# Reshaping a nanobody against ComE operon protein 2

The target, bacterial ComE operon protein 2: MERISWNQYFMAQSHLLALRSTCERLAVGATIVRDKRIIAGGYNGSIAGDVHCADVGCYVIDHHCVRTIHAEMNAILQCAKFGAPTADAEIYVTHFPCLHCCKAIIQAGIRTVYYAKRL

The starting nanobody: QVQLQESGGGLVQAGGSLRLSCAASGSTPSNPYRGWYRQAPGKEREFVAGIFSAGGIDYADSVKGRFTISRDNAKNTVYLQMNSLKPEDTAVYYCAVLGMEIVEDDGDYNVIKIYWGQGTQVTVSS

Structure prediction before any mutation:
């Protein structure tokens, strides 16, 4: 078996995280990497202590499910919660980030976004 | 390599208007996101306005109704029309562009890099 590249490895980690998603519309996973170390990961899911879309259905405003937090945002928030700097980091995400996540990614100082090719 | 050139900054009286431009070279018009950010002295850089290639637009609450973001894909340029300017709008304004990179490896992924301009000063006097 050939040794996979770092990019293949980190993207695969994001695909695994997507398997934990609670969103019925789209399962998304995201991994934040700095210096070839995974410093955070996330999947789209409900806010802690709220109900999951899988249990009650999505609540959609402006073609977004607003009940869940996006994978990218959850990963960035994990960095904030545990004190991992995001400046000059890279993010691997299974789907192209929405406008709100692009804003956050840029604001966090992330330099590179990898996203999976379309299904 | 994407290079960004910002222009249109300057000194203006409160209530006045300015139009900022950010021209990108070395990238394609298919850039999925372009945005304006600003940094006042002693403060962190903050979001001002952003535009998605698919048509989505967002503004910071402090500028809604006064600022308008637009893009001209033929010129690979994004604009920020700033009306009813206030002294608190004084800052260095930066544009940011997500630039699609050409990837030749076997990976099943696309690469976007975030590029920043050098900034243009906007000063609003009372």
């Amino acid at each position: 078996m050939e040794r996979i590249s770092w990019n293949q490895y980190f993207m695969a980690q994001s695909h695994l995280l997507a398997l934990r998603s609670t969103c019925e519309r789209l399962a998304v996973g995201a991994t934040i990497v700095r210096d070839k170390r995974i410093i955070a990961g996330g999947y789209n899911g409900s806010i802690a202590g709220d109900v999951h879309c899988a249990d009650v259905g999505c609540y959609v405003i402006d073609h977004h499910c607003v009940r869940t937090i996006h994978a990218e945002m959850n990963a960035i928030l994990q960095c904030a919660k545990f004190g991992a700097p995001t400046a000059d980091a890279e993010i691997y995400v299974t789907h192209f980030p929405c406008l709100h996540c692009c804003k956050a990614i840029i604001q966090a100082g992330i330099r590179t976004v990898y996203y999976a090719k379309r299904l | 390599q994407v290079q960004l050139q910002e222009s249109g900054g300057g000194l203006v009286q409160a209530g006045g208007s300015l139009r900022l431009s950010c021209a990108a070279s070395g990238s394609t018009p298919s850039n999925p996101y372009r945005g304006w950010y600003r940094q006042a002295p002693g403060k962190e850089r903050e979001f001002v306005a952003g535009i998605f290639s698919a048509g989505g637009i967002d503004y910071a609450d402090s500028v809604k109704g006064r600022f308008t973001i637009s893009r001209d894909n033929a010129k690979n340029t994004v604009y920020l029309q700033m009306n009813s300017l206030k002294p608190e709008d004084t800052a260095v304004y930066y544009c940011a562009v997500l630039g699609m990179e050409i990837v030749e490896d076997d990976g099943d992924y696309n690469v976007i890099k975030i590029y920043w301009g050098q900034g243009t000063q906007v000063t609003v006097s009372s």

The site combined a target helix, running through Leu99, Cys102, Lys103 and Ile106, with a strand from Thr112 to Ala116. The target's Phe96 and Asn7 also took part. The nanobody met the helix with its framework and all three binding loops, or CDRs, while its long CDR3 paired with the strand through backbone hydrogen bonds.

All structures and binding effects here were computed, and none should be taken as an experimental finding. Residues are numbered sequentially along each chain, without an antibody scheme. Each design was built from the best one so far, called the reference, beginning with the starting nanobody.

## 1. Positions 56 and 98

The first design put arginine in place of Gly56 in CDR2 and proline in place of Leu98 in CDR3. The glycine had grazed the target's Leu99, and the leucine had rested against its Cys102 and Ile106.

The predicted binding outlook was negative. No reliable pose emerged, but proline removes a backbone hydrogen bond donor and has less reach than leucine, so it may have distorted CDR3 where it met the helix.

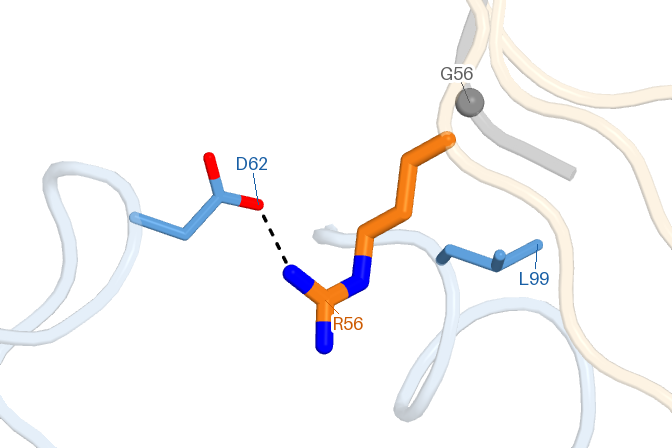
Arginine in place of Gly56, with the old residue in gray, the new one in orange and the target's Asp62 and Leu99 in blue. In every panel, a dashed line is a polar contact in that particular model; only those that persist from model to model count as bonds in the text.

## 2. Positions 96, 109 and 112

CDR3 received phenylalanine in place of Ala96, tryptophan in place of Tyr109 and tyrosine in place of Ile112. On the target, the alanine had brushed Ile106, the tyrosine had touched Asn7 and Tyr114, and the isoleucine had packed against Phe96 and Tyr115.

Our model estimated that these mutations greatly diminished binding. It could not place the nanobody with confidence. Every side chain grew, so crowding was a plausible cause.

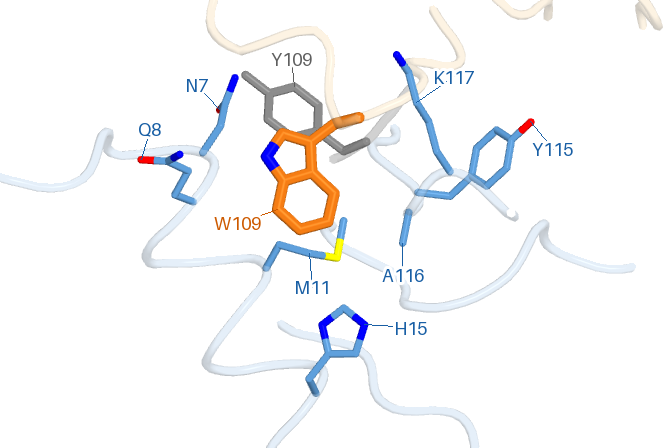
Tryptophan in place of Tyr109, shown with the target's Asn7, Gln8, Met11 and His15.

## 3. Positions 58 and 106

This design had threonine in place of Asp58 in CDR2 and glutamate in place of Asp106 in CDR3. Asp58 had formed a salt bridge with the target's Lys103, while Asp106 had only skimmed the target's Gln8.

Against the reference, predicted binding was worse. The pose was uncertain, but neutral threonine cannot form a salt bridge, which made it a likelier cause than the conservative exchange of acids.

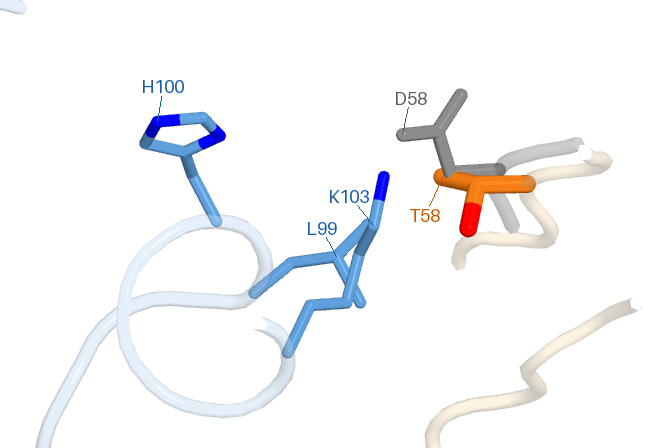
Threonine in place of Asp58, shown with the target's Leu99, His100 and Lys103.

## 4. Positions 106, 108 and 109

Next came arginine in place of Asp106, asparagine in place of Asp108 and aspartate in place of Tyr109. Asp106 had lain near the target's Gln8, and Asp108 had paired backbones with its Lys117. Tyr109 had hydrogen bonded to the target's Asn7 and leaned on its Tyr114.

Once these mutations were made, the modelled interaction was severely undermined. No dependable structure was available to explain it. Trading an aromatic ring for a small acid may have cost packing, though the loop's charges also changed.

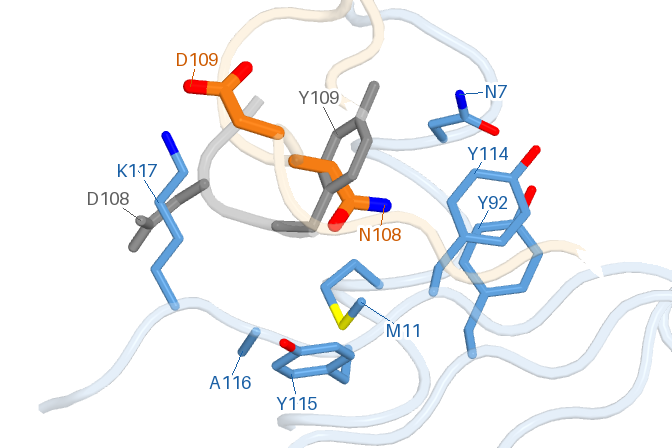
Aspartate in place of Tyr109 and asparagine in place of Asp108, laid onto the reference pose with the target's Asn7, Met11, Tyr114 and Lys117.

## 5. Positions 33, 56 and 114

The mutations were phenylalanine in place of Tyr33 in CDR1, glutamate in place of Gly56 and threonine in place of Ile114 in CDR3. On the target, the tyrosine had touched Leu99 and Ile106, the glycine had grazed Leu99, and the isoleucine had lain against Ile106 and Arg111.

The predicted binding outlook was positive, and this design became the reference. Phe33 covered more of the target helix, adding Cys102 and Lys103, and Glu56 settled against the target's Leu99. Thr114 kept a backbone bond with the target's Arg111 and gained a hydrogen bond to the backbone of its Ile110. Framework Tyr37 also bonded to the target's Lys103 backbone.

Removing a hydroxyl beside a greasy surface and adding one beside exposed backbone both made chemical sense, but neither was tested alone.

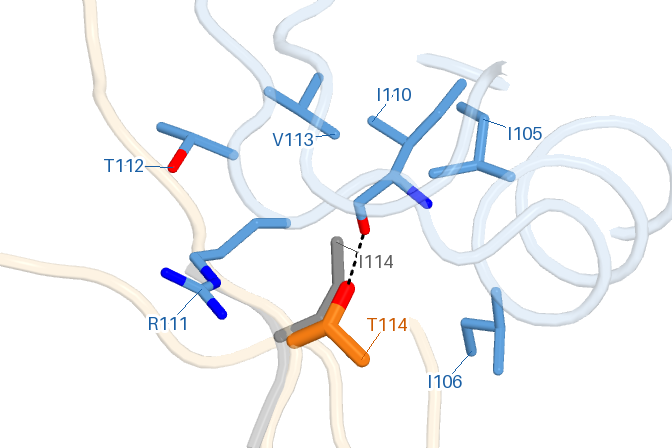
Threonine in place of Ile114, shown with the target's Ile106, Ile110 and Arg111.

## 6. Positions 110 and 112

CDR3 took glycine in place of Asn110 and leucine in place of Ile112. The asparagine had packed against the target's Tyr115 and Lys117, and the isoleucine against its Tyr115.

Our model estimated that the pair boosted binding, so both were carried forward. Leu112 reached the target's Phe96, Pro97, Val113 and Tyr115, while Gly110 gave up its packing but kept its backbone bond to that Tyr115. Leucine branches farther from the backbone than isoleucine and may have fitted this hydrophobic patch better. Elsewhere, the binder's Met100 met the target's Phe96, and the binder's Leu98 lost touch with the target's Ile106.

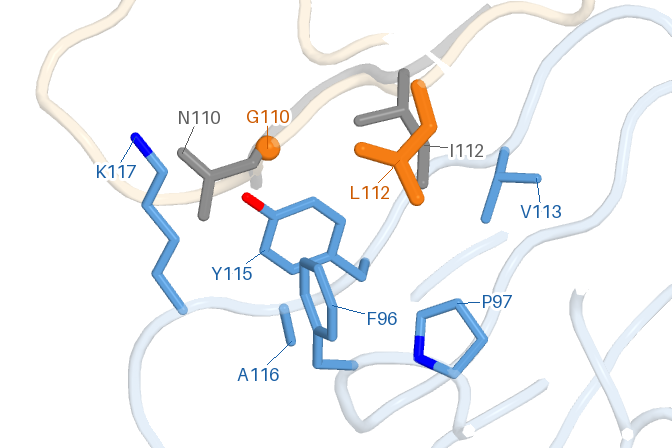
Leucine in place of Ile112 and glycine in place of Asn110, shown with the target's Phe96, Pro97, Val113 and Tyr115.

## 7. Positions 54, 99, 103 and 109

This design combined glycine in place of Ala54 in CDR2 with serine in place of Gly99, asparagine in place of Val103 and isoleucine in place of Tyr109 in CDR3. Only the tyrosine had made a steady contact, by then with the target's Met11.

Compared with the reference, predicted binding was better, and all four mutations were kept. Ile109 nestled against the target's Asn7, Met11 and Tyr114. Asn103 just reached the target's Asn7, while Gly54 and Ser99 made no lasting contact. The binder's Asp106 gained hydrogen bonds to the target's Ser5 and Asn7, and Leu98 regained the target's Ile106. A compact side chain at 109 may have seated the loop more closely, although the other mutations could have reshaped it too.

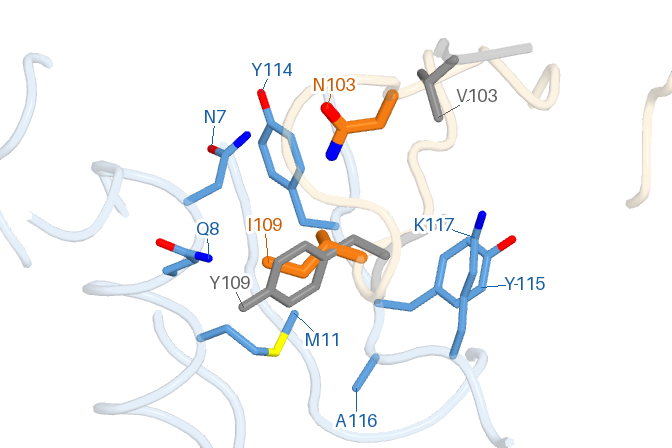
Isoleucine in place of Tyr109 and asparagine in place of Val103, shown with the target's Asn7, Met11 and Tyr114.

## 8. Positions 107, 109 and 110

Here CDR3 carried methionine in place of Gly107, threonine in place of Ile109 and arginine in place of Gly110. On the target, these residues had respectively brushed Lys117, packed among Asn7, Met11 and Tyr114, and bonded to the Tyr115 backbone.

With these mutations made, the predicted interaction was much weaker. Thr109 retained only the target's Tyr114, Met107 found no steady partner, and Asp106 lost its hydrogen bonds. Arg110 kept the backbone bond and added packing against the target's Tyr115. Less hydrophobic contact at 109 could have contributed, as could losing glycines that let the loop bend.

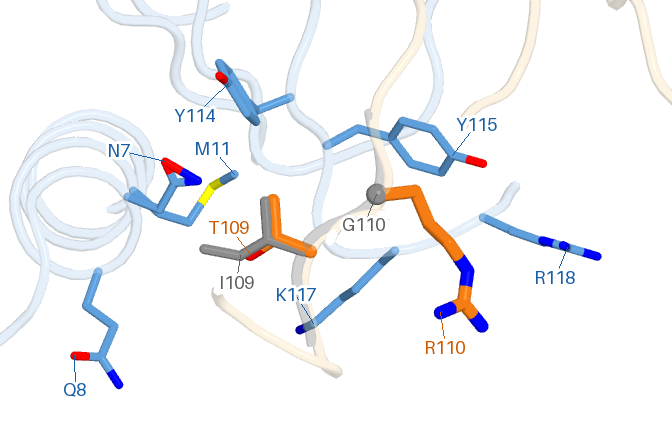
Threonine in place of Ile109 and arginine in place of Gly110, shown with the target's Asn7, Met11, Tyr114 and Tyr115.

## 9. Positions 53 and 106

The nanobody received arginine in place of Ser53, a CDR2 residue with no steady contact, and tyrosine in place of Asp106, which had bonded to the target's Ser5 and Asn7.

The predicted binding outlook was roughly neutral, and the reference stayed. Arg53 reached the target's Phe96, while Tyr106 lost the hydrogen bonds and only skimmed the target's Asn7 and Tyr114. Either those bonds were worth little or new packing offset their loss.

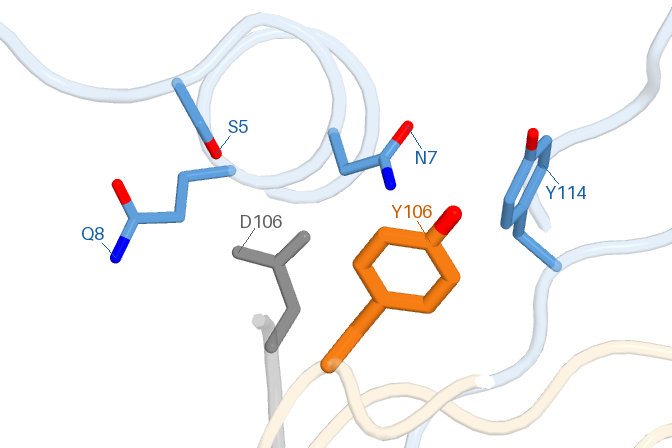
Tyrosine in place of Asp106, shown with the target's Ser5, Asn7, Gln8 and Tyr114.

## 10. Positions 33, 58 and 98

This design put tyrosine in place of Phe33, glutamate in place of Asp58 and glycine in place of Leu98. All had faced the target helix, together covering Leu99, Cys102, Lys103 and Ile106.

Our model estimated that the mutations sharply diminished binding. Tyr33 touched only the target's Ile106, and Gly98 had no steady contact. Glu58 preserved the salt bridge but lost the target's Leu99, and the binder's Tyr37 and Thr114 lost hydrogen bonds to the target backbone. Thinner packing over the helix was the likely cause, and the salt bridge did not make up for it.

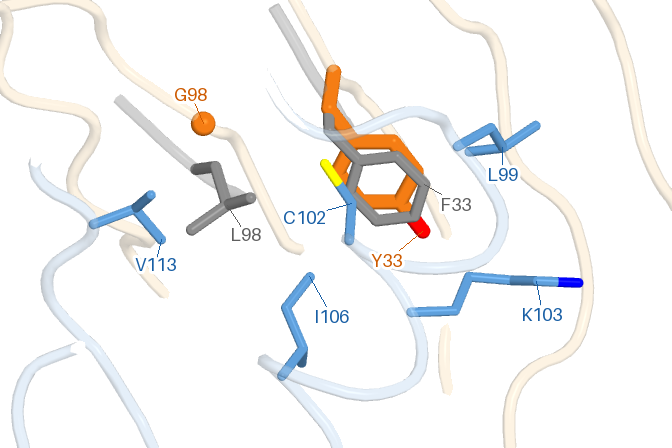
Tyrosine in place of Phe33 and glycine in place of Leu98, shown with the target's Leu99, Cys102, Lys103 and Ile106.

## 11. Positions 96, 108 and 114

CDR3 took methionine in place of Ala96, tryptophan in place of Asp108 and glutamine in place of Thr114. On the target, the alanine had grazed Ile106, the aspartate had paired backbones with Lys117, and the threonine had engaged Ile106, Ile110 and Arg111.

Set beside the reference, predicted binding was far worse. Met96 gained packing against the target's Ile106, and Trp108 against its Met11 and Ala116. However, Gln114 lost the backbone bond to the target's Arg111, and the binder's Phe33, Tyr37 and Arg45 each gave up some contact with the helix. The added bulk may have pushed established contacts apart.

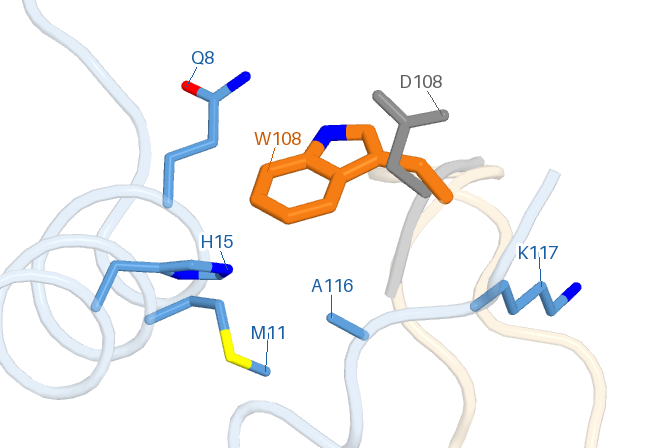
Tryptophan in place of Asp108, shown with the target's Met11, Ala116 and Lys117.

## 12. Positions 56, 96, 108 and 109

The mutations were tyrosine in place of Glu56, glutamine in place of both Ala96 and Asp108, and valine in place of Ile109. The first three residues had met the target's Leu99, Ile106 (faintly) and Lys117, and the isoleucine its Asn7, Met11 and Tyr114.

Once they were introduced, the computed interaction was badly undermined. No trustworthy pose resulted, so contacts could not explain the loss.

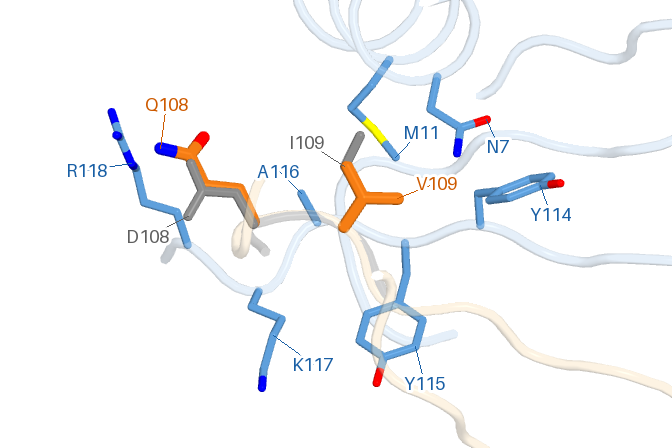
Valine in place of Ile109 and glutamine in place of Asp108, shown with the target's Asn7, Met11, Tyr114 and Lys117.

## 13. Positions 103, 111 and 112

CDR3 carried serine in place of Asn103, methionine in place of Val111 and histidine in place of Leu112. On the target, the asparagine had brushed Asn7, the valine had touched Tyr114, and the leucine had filled the patch around Phe96 and Pro97.

The predicted binding outlook was negative. His112 kept its backbone bond but stopped packing against the target's Pro97 and Val113, suggesting that a polar ring suited the patch less well. Met111 added the target's Thr112, while Ser103 made no steady contact and Asp106 lost its hydrogen bonds.

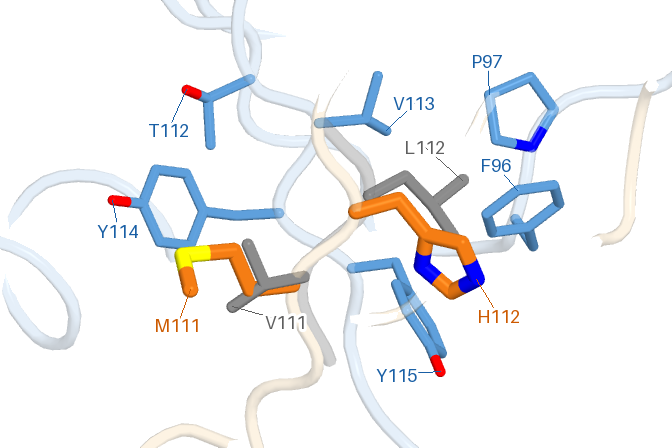
Histidine in place of Leu112 and methionine in place of Val111, shown with the target's Phe96, Pro97, Thr112 and Tyr114.

## 14. Positions 58 and 112

This design had tryptophan in place of Asp58, the partner of the target's Lys103, and lysine in place of Leu112, which had touched the target's Phe96, Pro97, Val113 and Tyr115.

Our model estimated a large drop in binding and settled on no clear pose. Removing a salt bridge and bringing a charge to a hydrophobic patch could each have been costly.

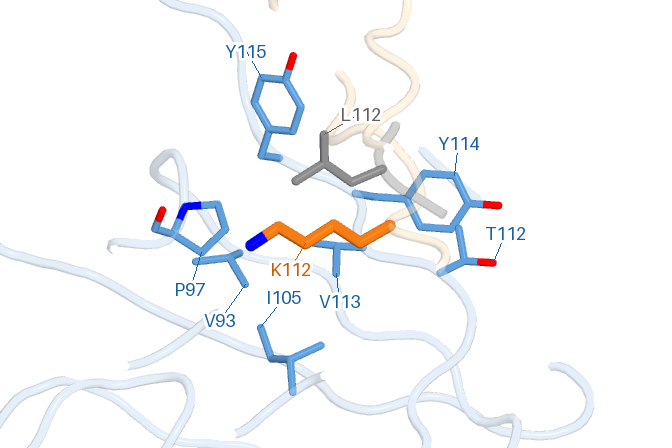
Lysine in place of Leu112, laid onto the reference pose with the target's Pro97, Val113 and Tyr115.

## 15. Positions 33, 58, 109 and 114

The nanobody received tryptophan in place of Phe33, tyrosine in place of Asp58, serine in place of Ile109 and phenylalanine in place of Thr114. The isoleucine had packed around the target's Met11, and the others had all touched the helix bearing its Lys103 and Ile106.

Relative to the reference, predicted binding was far worse. With no reliable pose, crowding at the helix, lost polar bonds and reduced packing at 109 all remained possible causes.

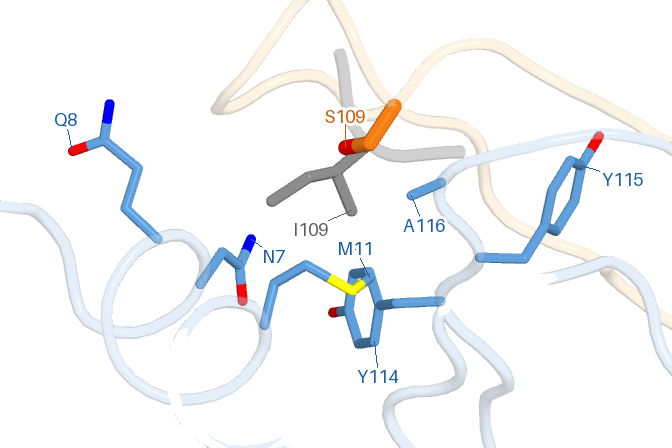
Serine in place of Ile109, shown with the target's Asn7, Met11 and Tyr114.

## What this target wants from a binder

Design 7, which included the mutations of designs 5 and 6, was the best overall. It had a confidently modelled interface and far better predicted binding than the start.

Its sequence: QVQLQESGGGLVQAGGSLRLSCAASGSTPSNPFRGWYRQAPGKEREFVAGIFSGGEIDYADSVKGRFTISRDNAKNTVYLQMNSLKPEDTAVYYCAVLSMEINEDDGDIGVLKTYWGQGTQVTVSS

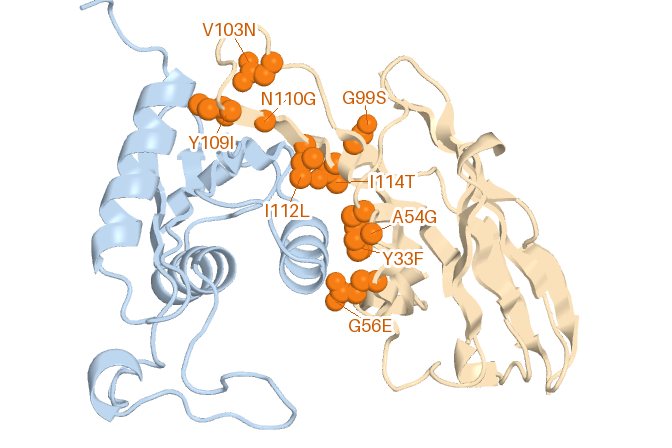
The final complex, with the target in pale blue, the binder in pale orange and side chains that differ from the start as orange spheres.

Over the target helix, the predictions favored hydrophobic cover from the binder's Phe33 and Leu98, supported by Tyr37, Phe47, Phe52 and Trp116, with Asp58 opposite the target's Lys103. Along the strand, they favored backbone pairing through binder positions 108, 110, 112 and 114. The preferred residues in that stretch were aliphatic at 109 and 112, glycine at 110 and a small, polar threonine at 114.

The predictions went against designs that enlarged the binder's Ala96, replaced Asp58, Leu98 or Asp108, or put small polar residues at 109 or polar ones at 112. Because mutations always came in groups, these preferences were inferences. Taken together, they pointed to a snug fit with the backbone pairing intact, and away from adding bulk merely to gain contact.